# A minibinder for an SRPBCC domain-containing protein

The target was an SRPBCC domain-containing protein from Devosia.

Target sequence: MAQSNSARSFAPDEVLEITRMFDAPRELAWRMWCDPEHMVRWHGPEGYWLTDCEIDFRVGGRWRRCMSRAADHAHWIYGTYLEIEEPSRLRFTYINDFDEHEMVVTLDFTERDGKTVMHFHQAPFISVEERDSHAWGWSSGLDLLAAYLLVVKAGDGRLVGRPRIDGVAEDIAAAKARQEEVRRADTAKAH

Starting binder sequence: MSYEDLDARQLDLVAEEFLDKRDFDKFLEVYDIMVKKKAEADDDNKEKYAKILKRLYERYEKLRQ

Backbone model:
Amino acid sequence: MAQSNSARSFAPDEVLEITRMFDAPRELAWRMWCDPEHMVRWHGPEGYWLTDCEIDFRVGGRWRRCMSRAADHAHWIYGTYLEIEEPSRLRFTYINDFDEHEMVVTLDFTERDGKTVMHFHQAPFISVEERDSHAWGWSSGLDLLAAYLLVVKAGDGRLVGRPRIDGVAEDIAAAKARQEEVRRADTAKAH
Amino acid sequence: MSYEDLDARQLDLVAEEFLDKRDFDKFLEVYDIMVKKKAEADDDNKEKYAKILKRLYERYEKLRQ
């Protein structure tokens, strides 16, 4: 008999789950995960900002984000989309640059009384310490998503604050240049 | 959920978004909420609000000219 098993169940200490209600329609909450121009506005734990966000939003498409907390800091995360059932389910792989450990994030969206209930599941974590660190980071970023959705909803989802023309390209270019310097320095120190 | 329910970090984001849109009426509405919250806050949070409000007002002045 071949070892043909169901998908592995994860131990509780390997799993992060978060449930949040957002005061916005489900289709709008869904779009915040699809569009890099939205993602850069809300994604990230307190003290961090995104300096790169690329999304190829299709099954098998790749995505990546770079988070920074200082001019000389860069933390890359990236993955591939596994499932996209708009507007109800999104699944993707999630890899941090520091350990190259693959996890899977699953988002499930349901609508309740005109608002969105989002269930977040991420597994498997290498350690409880990493899980708890991600719990803090995601909760911190999801607080911003809740606030951002109020602004986007007020503009009927079409009038999201556009990037500042004079500042956005310069901020991104400068951040990318500094991140490249940090990435090179970190690689040199590791070896 | 209303803007009065948000914390300082959330209000900063909302205010910056309204400045990006050049919606100065909405910006000032959120700004005034933060001024009120600063007045009611403990010392640590007063300092946090003061830094945010200064940065926002400087940006607002540049944009409205």
């Amino acid at each position: 008999m071949a070892q043909s098993n169901s998908a592995r169940s994860f131990a509780p200490d390997e799993v992060l789950e978060i449930t949040r209600m957002f005061d916005a329609p489900r289709e709008l909450a869904w779009r915040m995960w699809c569009d890099p121009e939205h993602m850069v506005r809300w994604h990230g734990p307190e003290g961090y900002w995104l300096t790169d966000c690329e999304i190829d939003f299709r099954v098998g498409g790749r995505w990546r984000r770079c988070m920074s907390r200082a001019a000389d800091h860069a933390h890359w995360i990236y993955g591939t989309y596994l499932e996209i059932e708009e507007p109800s389910r999104l699944r993707f792989t999630y890899i941090n640059d520091f350990d190259e450990h693959e996890m899977v994030v699953t988002l499930d969206f349901t609508e309740r009384d005109g608002k969105t209930v989002m269930h977040f599941h991420q597994a498997p974590f290498i350690s409880v310490e990493e899980r708890d660190s991600h719990a803090w980071g995601w909760s911190s970023g999801l607080d911003l998503l809740a606030a951002y959705l109020l602004v986007v909803k007020a503009g009927d989802g079409r009038l999201v604050g556009r990037p500042r023309i004079d500042g956005v390209a310069e901020d991104i270019a400068a951040a990318k240049a500094r991140q490249e310097e940090v990435r090179r320095a970190d690689t040199a120190k590791a070896h | 959920m209303s803007y009065e329910d948000l914390d300082a970090r959330q209000l900063d984001l909302v205010a910056e978004e309204f400045l990006d849109k050049r919606d100065f009426d909405k910006f000032l509405e959120v700004y005034d909420i933060m001024v009120k919250k600063k007045a009611e806050a403990d010392d640590d949070n007063k300092e946090k609000y003061a830094k945010i409000l200064k940065r926002l007002y400087e940006r607002y002045e540049k944009l409205r000219q």

All structures and binding effects described here were inferred by computation rather than observed.

## The N-terminal loop and first helix

The first trial combined Y3F and L6P, and its predicted binding was judged far worse than that of the starting design, the initial running best. The binder's Tyr3 and Leu6, both in its N-terminal loop, had rested against the target's Leu150, whereas the variant could not be placed reliably. Proline may have distorted the loop, but the loss of the tyrosine hydroxyl was not tested separately.

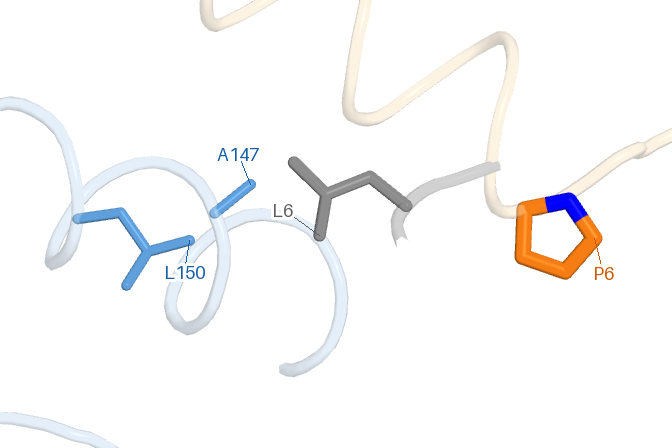
L6P near the target's Ala147 and Leu150, with the variant laid onto the earlier pose (old side chain gray, new one orange, target residues blue). Only one of the repeated predictions is pictured each time, with dashes for its possible hydrogen bonds; only those that persist from model to model count as bonds in the text.

E17W with D20H likely disfavored complex formation, and strongly. Glu17 and Asp20, on the binder's first helix, had formed salt bridges with the target's Arg41. In a different pose, Trp17 lay against the target's Leu144, Ala147, Tyr148 and Val151, and His20 met Leu144. These hydrophobic contacts apparently did not compensate for the disrupted arrangement.

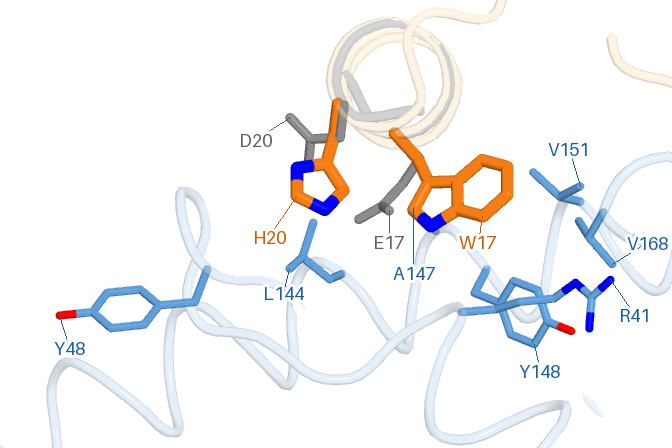
E17W and D20H with the target's Arg41, Leu144, Tyr148 and Val151, the old binder laid onto the new pose.

With R9L, binding was expected to fall far below the running best. Arg9, early in the binder's first helix, had touched the target's Glu46 and Leu144 and hydrogen-bonded to Ser140 and the Gly44 backbone. Leu9 made no lasting contact, and the pose changed, suggesting that arginine's reach and hydrogen-bond donors helped to position the helix.

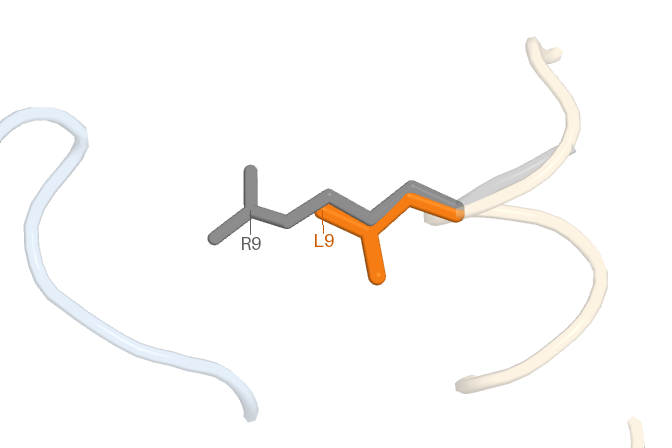
R9L, with the old binder laid onto the new pose and no target residue close enough to be drawn.

## The face against the target helix

The predicted effect of L13F on binding was favorable. The binder's Leu13, one turn beyond Arg9, had contacted the target's Leu144 and Tyr148. Phe13 kept those partners and added Arg41 and Ala147, so the larger ring probably covered this mostly nonpolar patch more fully. The variant became the running best.

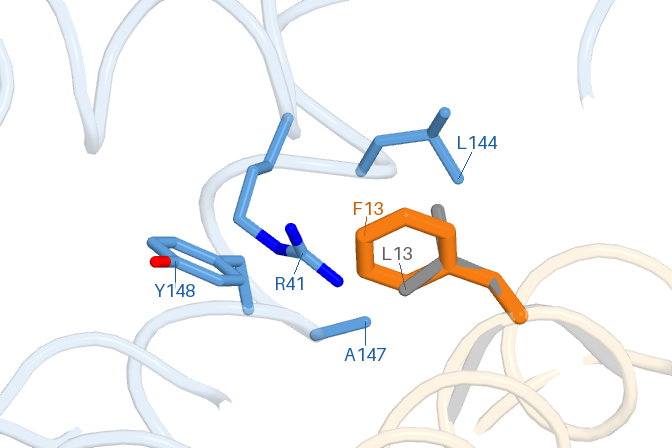
L13F among the target's Arg41, Leu144, Ala147 and Tyr148, with the old binder laid onto the new pose.

When F18Q was assessed, the binder was predicted to underperform the running best by a wide margin. Its Phe18, on the first helix, had lain against the target's Val151 and Ala154, and no dependable pose emerged with glutamine. A polar amide was presumably a poor partner for these aliphatic side chains.

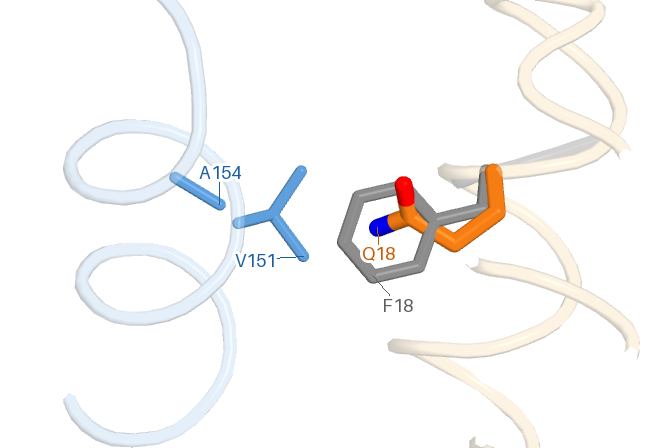
F18Q near the target's Val151 and Ala154, with the variant laid onto the earlier pose.

For Q10D, the computed comparison with the running best came out far worse. The binder's Gln10 had touched the target's Asp143 and Ala147 and hydrogen-bonded to the Asp143 backbone. The variant's position was left uncertain. Aspartate is shorter, lacks the amide donor and would bring negative charge close to Asp143, any of which could explain the loss.

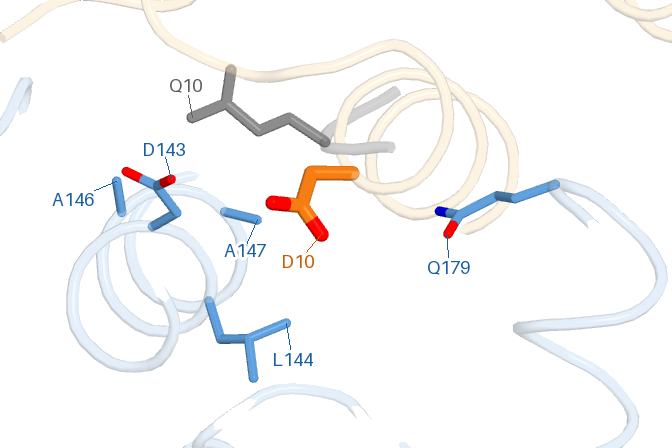
Q10D near the target's Asp143, Leu144, Ala146 and Ala147.

The Q10K and F13E variant was compared next, and its predicted binding was judged far worse. No credible complex was found. Lysine might have complemented the target's Asp143, but it displaced the binder's hydrogen-bonding Gln10, while Glu13 put a charge where a ring had covered the target's Leu144 and Tyr148. Either substitution could have been responsible.

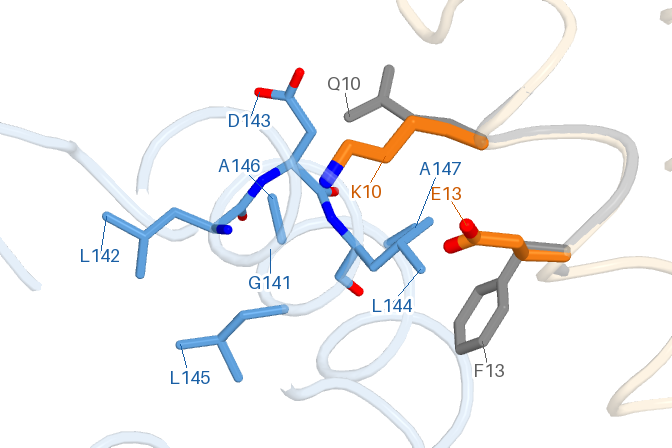
Q10K and F13E near the target's Asp143, Leu144 and Ala147, with the variant laid onto the earlier pose.

R9D with F13M likely weighed heavily against complex formation. The binder lost both the Arg9 hydrogen bonds to the target's Ser140 and the Phe13 ring, and it had no well-defined placement. Aspartate near the target's Glu46 was a plausible liability, so this trial said little about methionine alone.

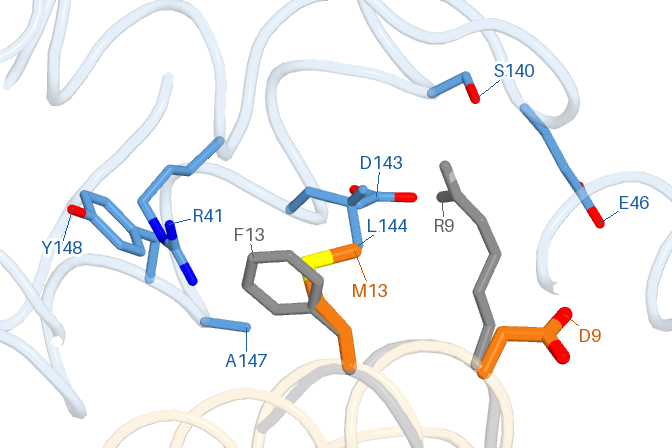
R9D and F13M near the target's Glu46, Ser140, Leu144 and Tyr148, with the variant laid onto the earlier pose.

Once R9E and R55A were introduced, binding was expected to drop sharply relative to the running best. Again the pose was unresolved. Arg55, on the binder's third helix, had made no persistent target contact, so charge reversal near the target's Glu46 was the likelier cause, although an effect on the binder's fold could not be excluded.

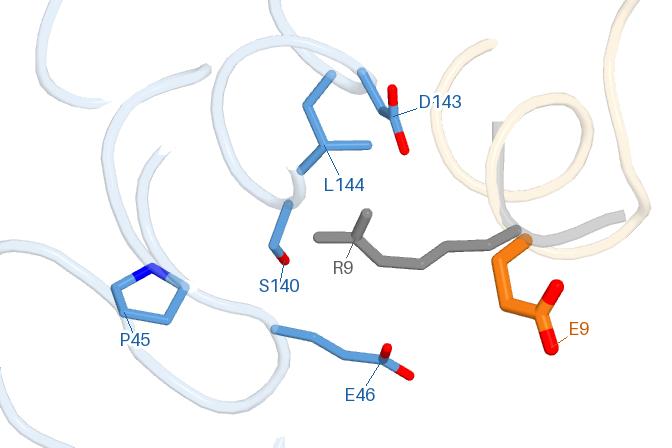
R9E near the target's Glu46, Ser140 and Leu144, with the variant laid onto the earlier pose.

The predicted effect of R9F with E17Q was strongly detrimental. The binder's Phe9 still touched the target's Glu46 and Leu144 but could not hydrogen-bond to Ser140. Gln17 retained only Val151 of the target, giving up Tyr148 and the Arg41 salt bridge. The binder's Phe13 and Asp20 also left Arg41, and new Asp20 contacts with the target's Gly161 and Arg162 apparently did not make up the difference.

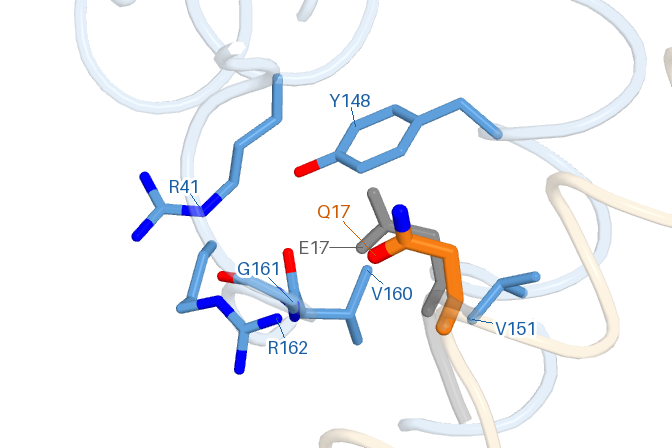
E17Q near the target's Arg41, Tyr148, Val151 and Arg162.

Assessed with F18S and K26R, the binder was predicted to fall well short of the running best, and it could not be positioned with confidence. Its Lys26, on the second helix, had only grazed the target's Ala154. As with F18Q, removing the ring from the target's Val151 and Ala154 seemed the more probable cause.

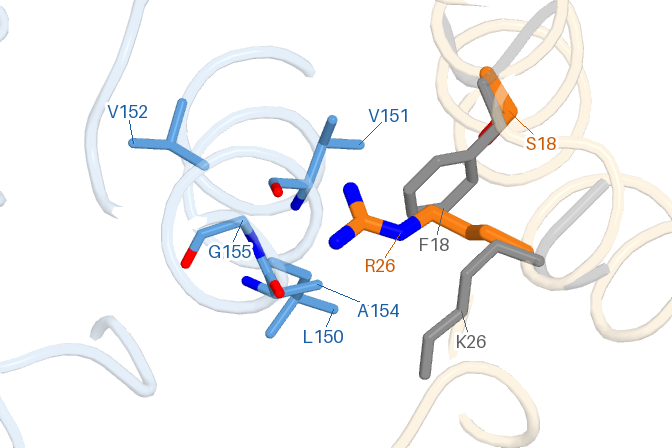
F18S and K26R near the target's Val151 and Ala154, with the variant laid onto the earlier pose.

## The first helix and the target's loops

For E16D with E17M, the computed comparison with the running best came out better. Neither acid at binder position 16 made a stable target contact. Met17 gave up the salt bridge to the target's Arg41 but kept Tyr148 and Val151 and reached Val160, a nonpolar setting that plausibly suited its flexible side chain. The binder's Asp20 now met the target's Gly161, while Phe13 lost Arg41 and Ala147, and Phe18 lost Ala154. The binder's Arg9 and Arg59 also approached like charges, the target's Arg164 and Arg162 respectively. Both substitutions were carried forward, their contributions unseparated.

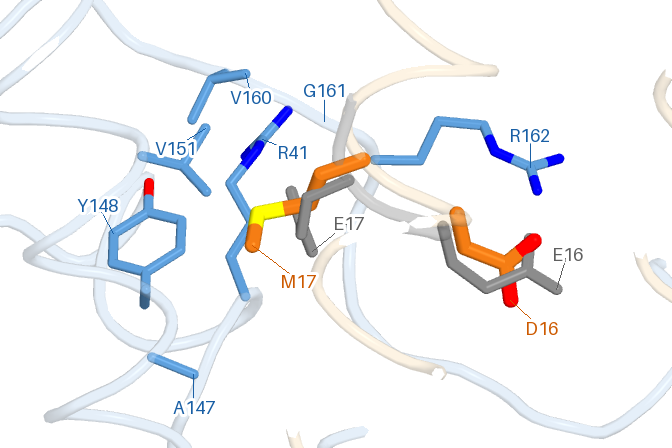
E16D and E17M near the target's Arg41, Tyr148, Val151 and Val160.

The R9H variant was then compared, and its predicted binding was judged worse. The binder's His9 touched only the target's Glu46, losing Leu144 and the hydrogen bond to the Ser140 backbone. Arginine's reach seemed to be worth more than any relief from repulsion by the target's Arg164.

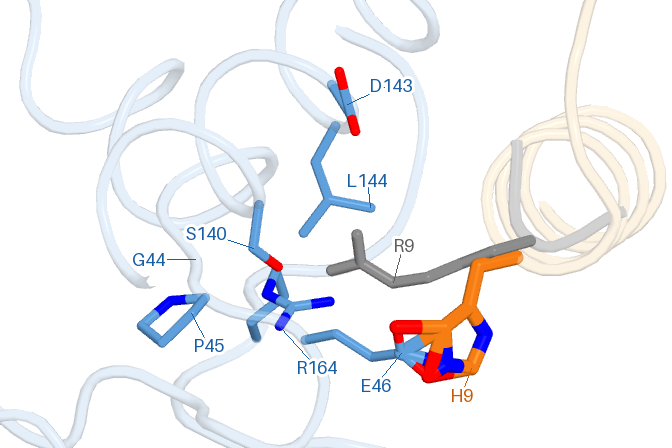
R9H near the target's Glu46, Ser140, Leu144 and Arg164.

D20F with K21E likely favored complex formation. Near the end of the binder's first helix, Phe20 stayed against the target's Gly161 and Arg162, though without the salt bridge and backbone hydrogen bond that Asp20 had made to Arg162. The binder's Asp16 took over that salt bridge, and Met17 gained contact with Gly161. Glu21 kept lysine's contact with the target's Val160, adding a salt bridge to Arg158 and a hydrogen bond to the Gly161 backbone. The pair probably complemented this basic loop better, and both substitutions entered the running best.

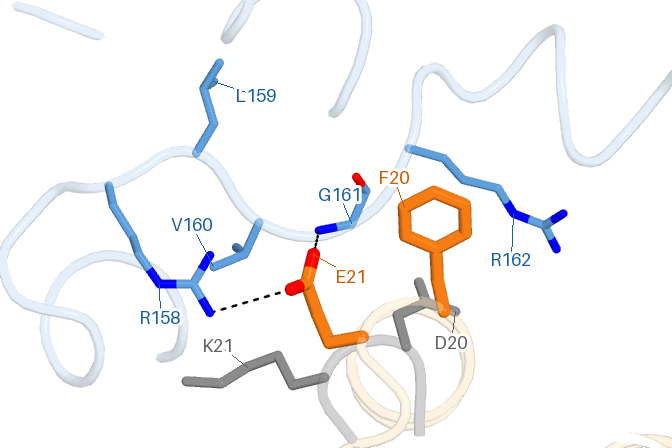
D20F and K21E beside the target's loop from Arg158 to Arg162.

With F13L and R59L, binding was expected to stay about level with the running best, which was retained. The binder's Leu13 kept the target's Leu144 and Tyr148 and also touched Arg164. Leu59, on the binder's third helix, removed a like charge near the target's Arg162 and only brushed that residue. The binder's Arg9 gained hydrogen bonds to the target's Pro45 backbone and Ser140, while Met17 lost Gly161. Opposing effects may have cancelled, or the ring may have mattered less by this stage.

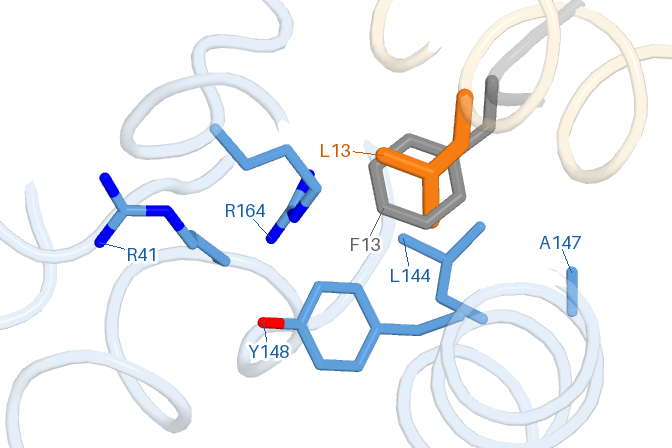
F13L near the target's Leu144, Tyr148 and Arg164.

The predicted effect of M1R with R9W was severely detrimental. The binder's Met1 had touched the target's Asp23 and Leu150 and formed a backbone hydrogen bond with Asp23, whereas Arg1 held no lasting contact. Trp9 reached the target's Glu46 and Leu144 but not Ser140. Both losses may have contributed.

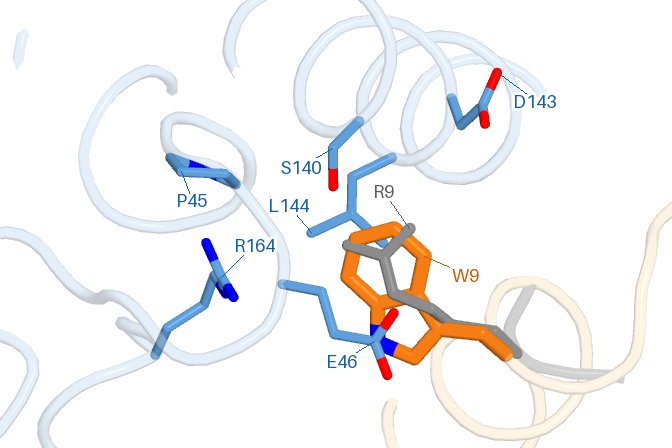
R9W near the target's Glu46, Ser140 and Leu144.

## The whole interface

The best design carried L13F, E16D, E17M, D20F and K21E. It had a confidently modelled interface and was predicted to bind far better than the starting design.

Final binder sequence: MSYEDLDARQLDFVADMFLFERDFDKFLEVYDIMVKKKAEADDDNKEKYAKILKRLYERYEKLRQ

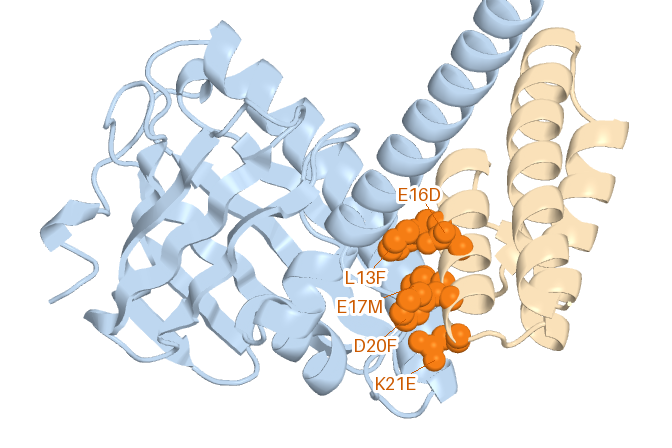
The final complex, with the target pale blue, the binder pale orange and the side chains that differ from the start as orange spheres.

The predictions favored a binder helix with a nonpolar face along the target's Leu144, Ala147, Tyr148 and Val151. Phe13, Val14, Met17 and Phe18 supplied that face, with leucine a possible alternative at position 13. At one end, the preferred designs kept Arg9 and Gln10 for hydrogen bonds to the target's Ser140 and Asp143, and the binder's Met1, Tyr3 and Leu6 around the target's Leu150. At the other end, they offered the target's basic loop a ring at position 20, flanked by acids at 16 and 21 for Arg162 and Arg158. The starting salt bridges to the target's Arg41 appeared dispensable.

The predictions argued against replacing the binder's Arg9, shortening Gln10 to an acid, or making position 18 polar. More tentatively, because they were tested only in pairs, they discouraged proline at 6, arginine at 1, an acid at 13 and tryptophan or glutamine at 17.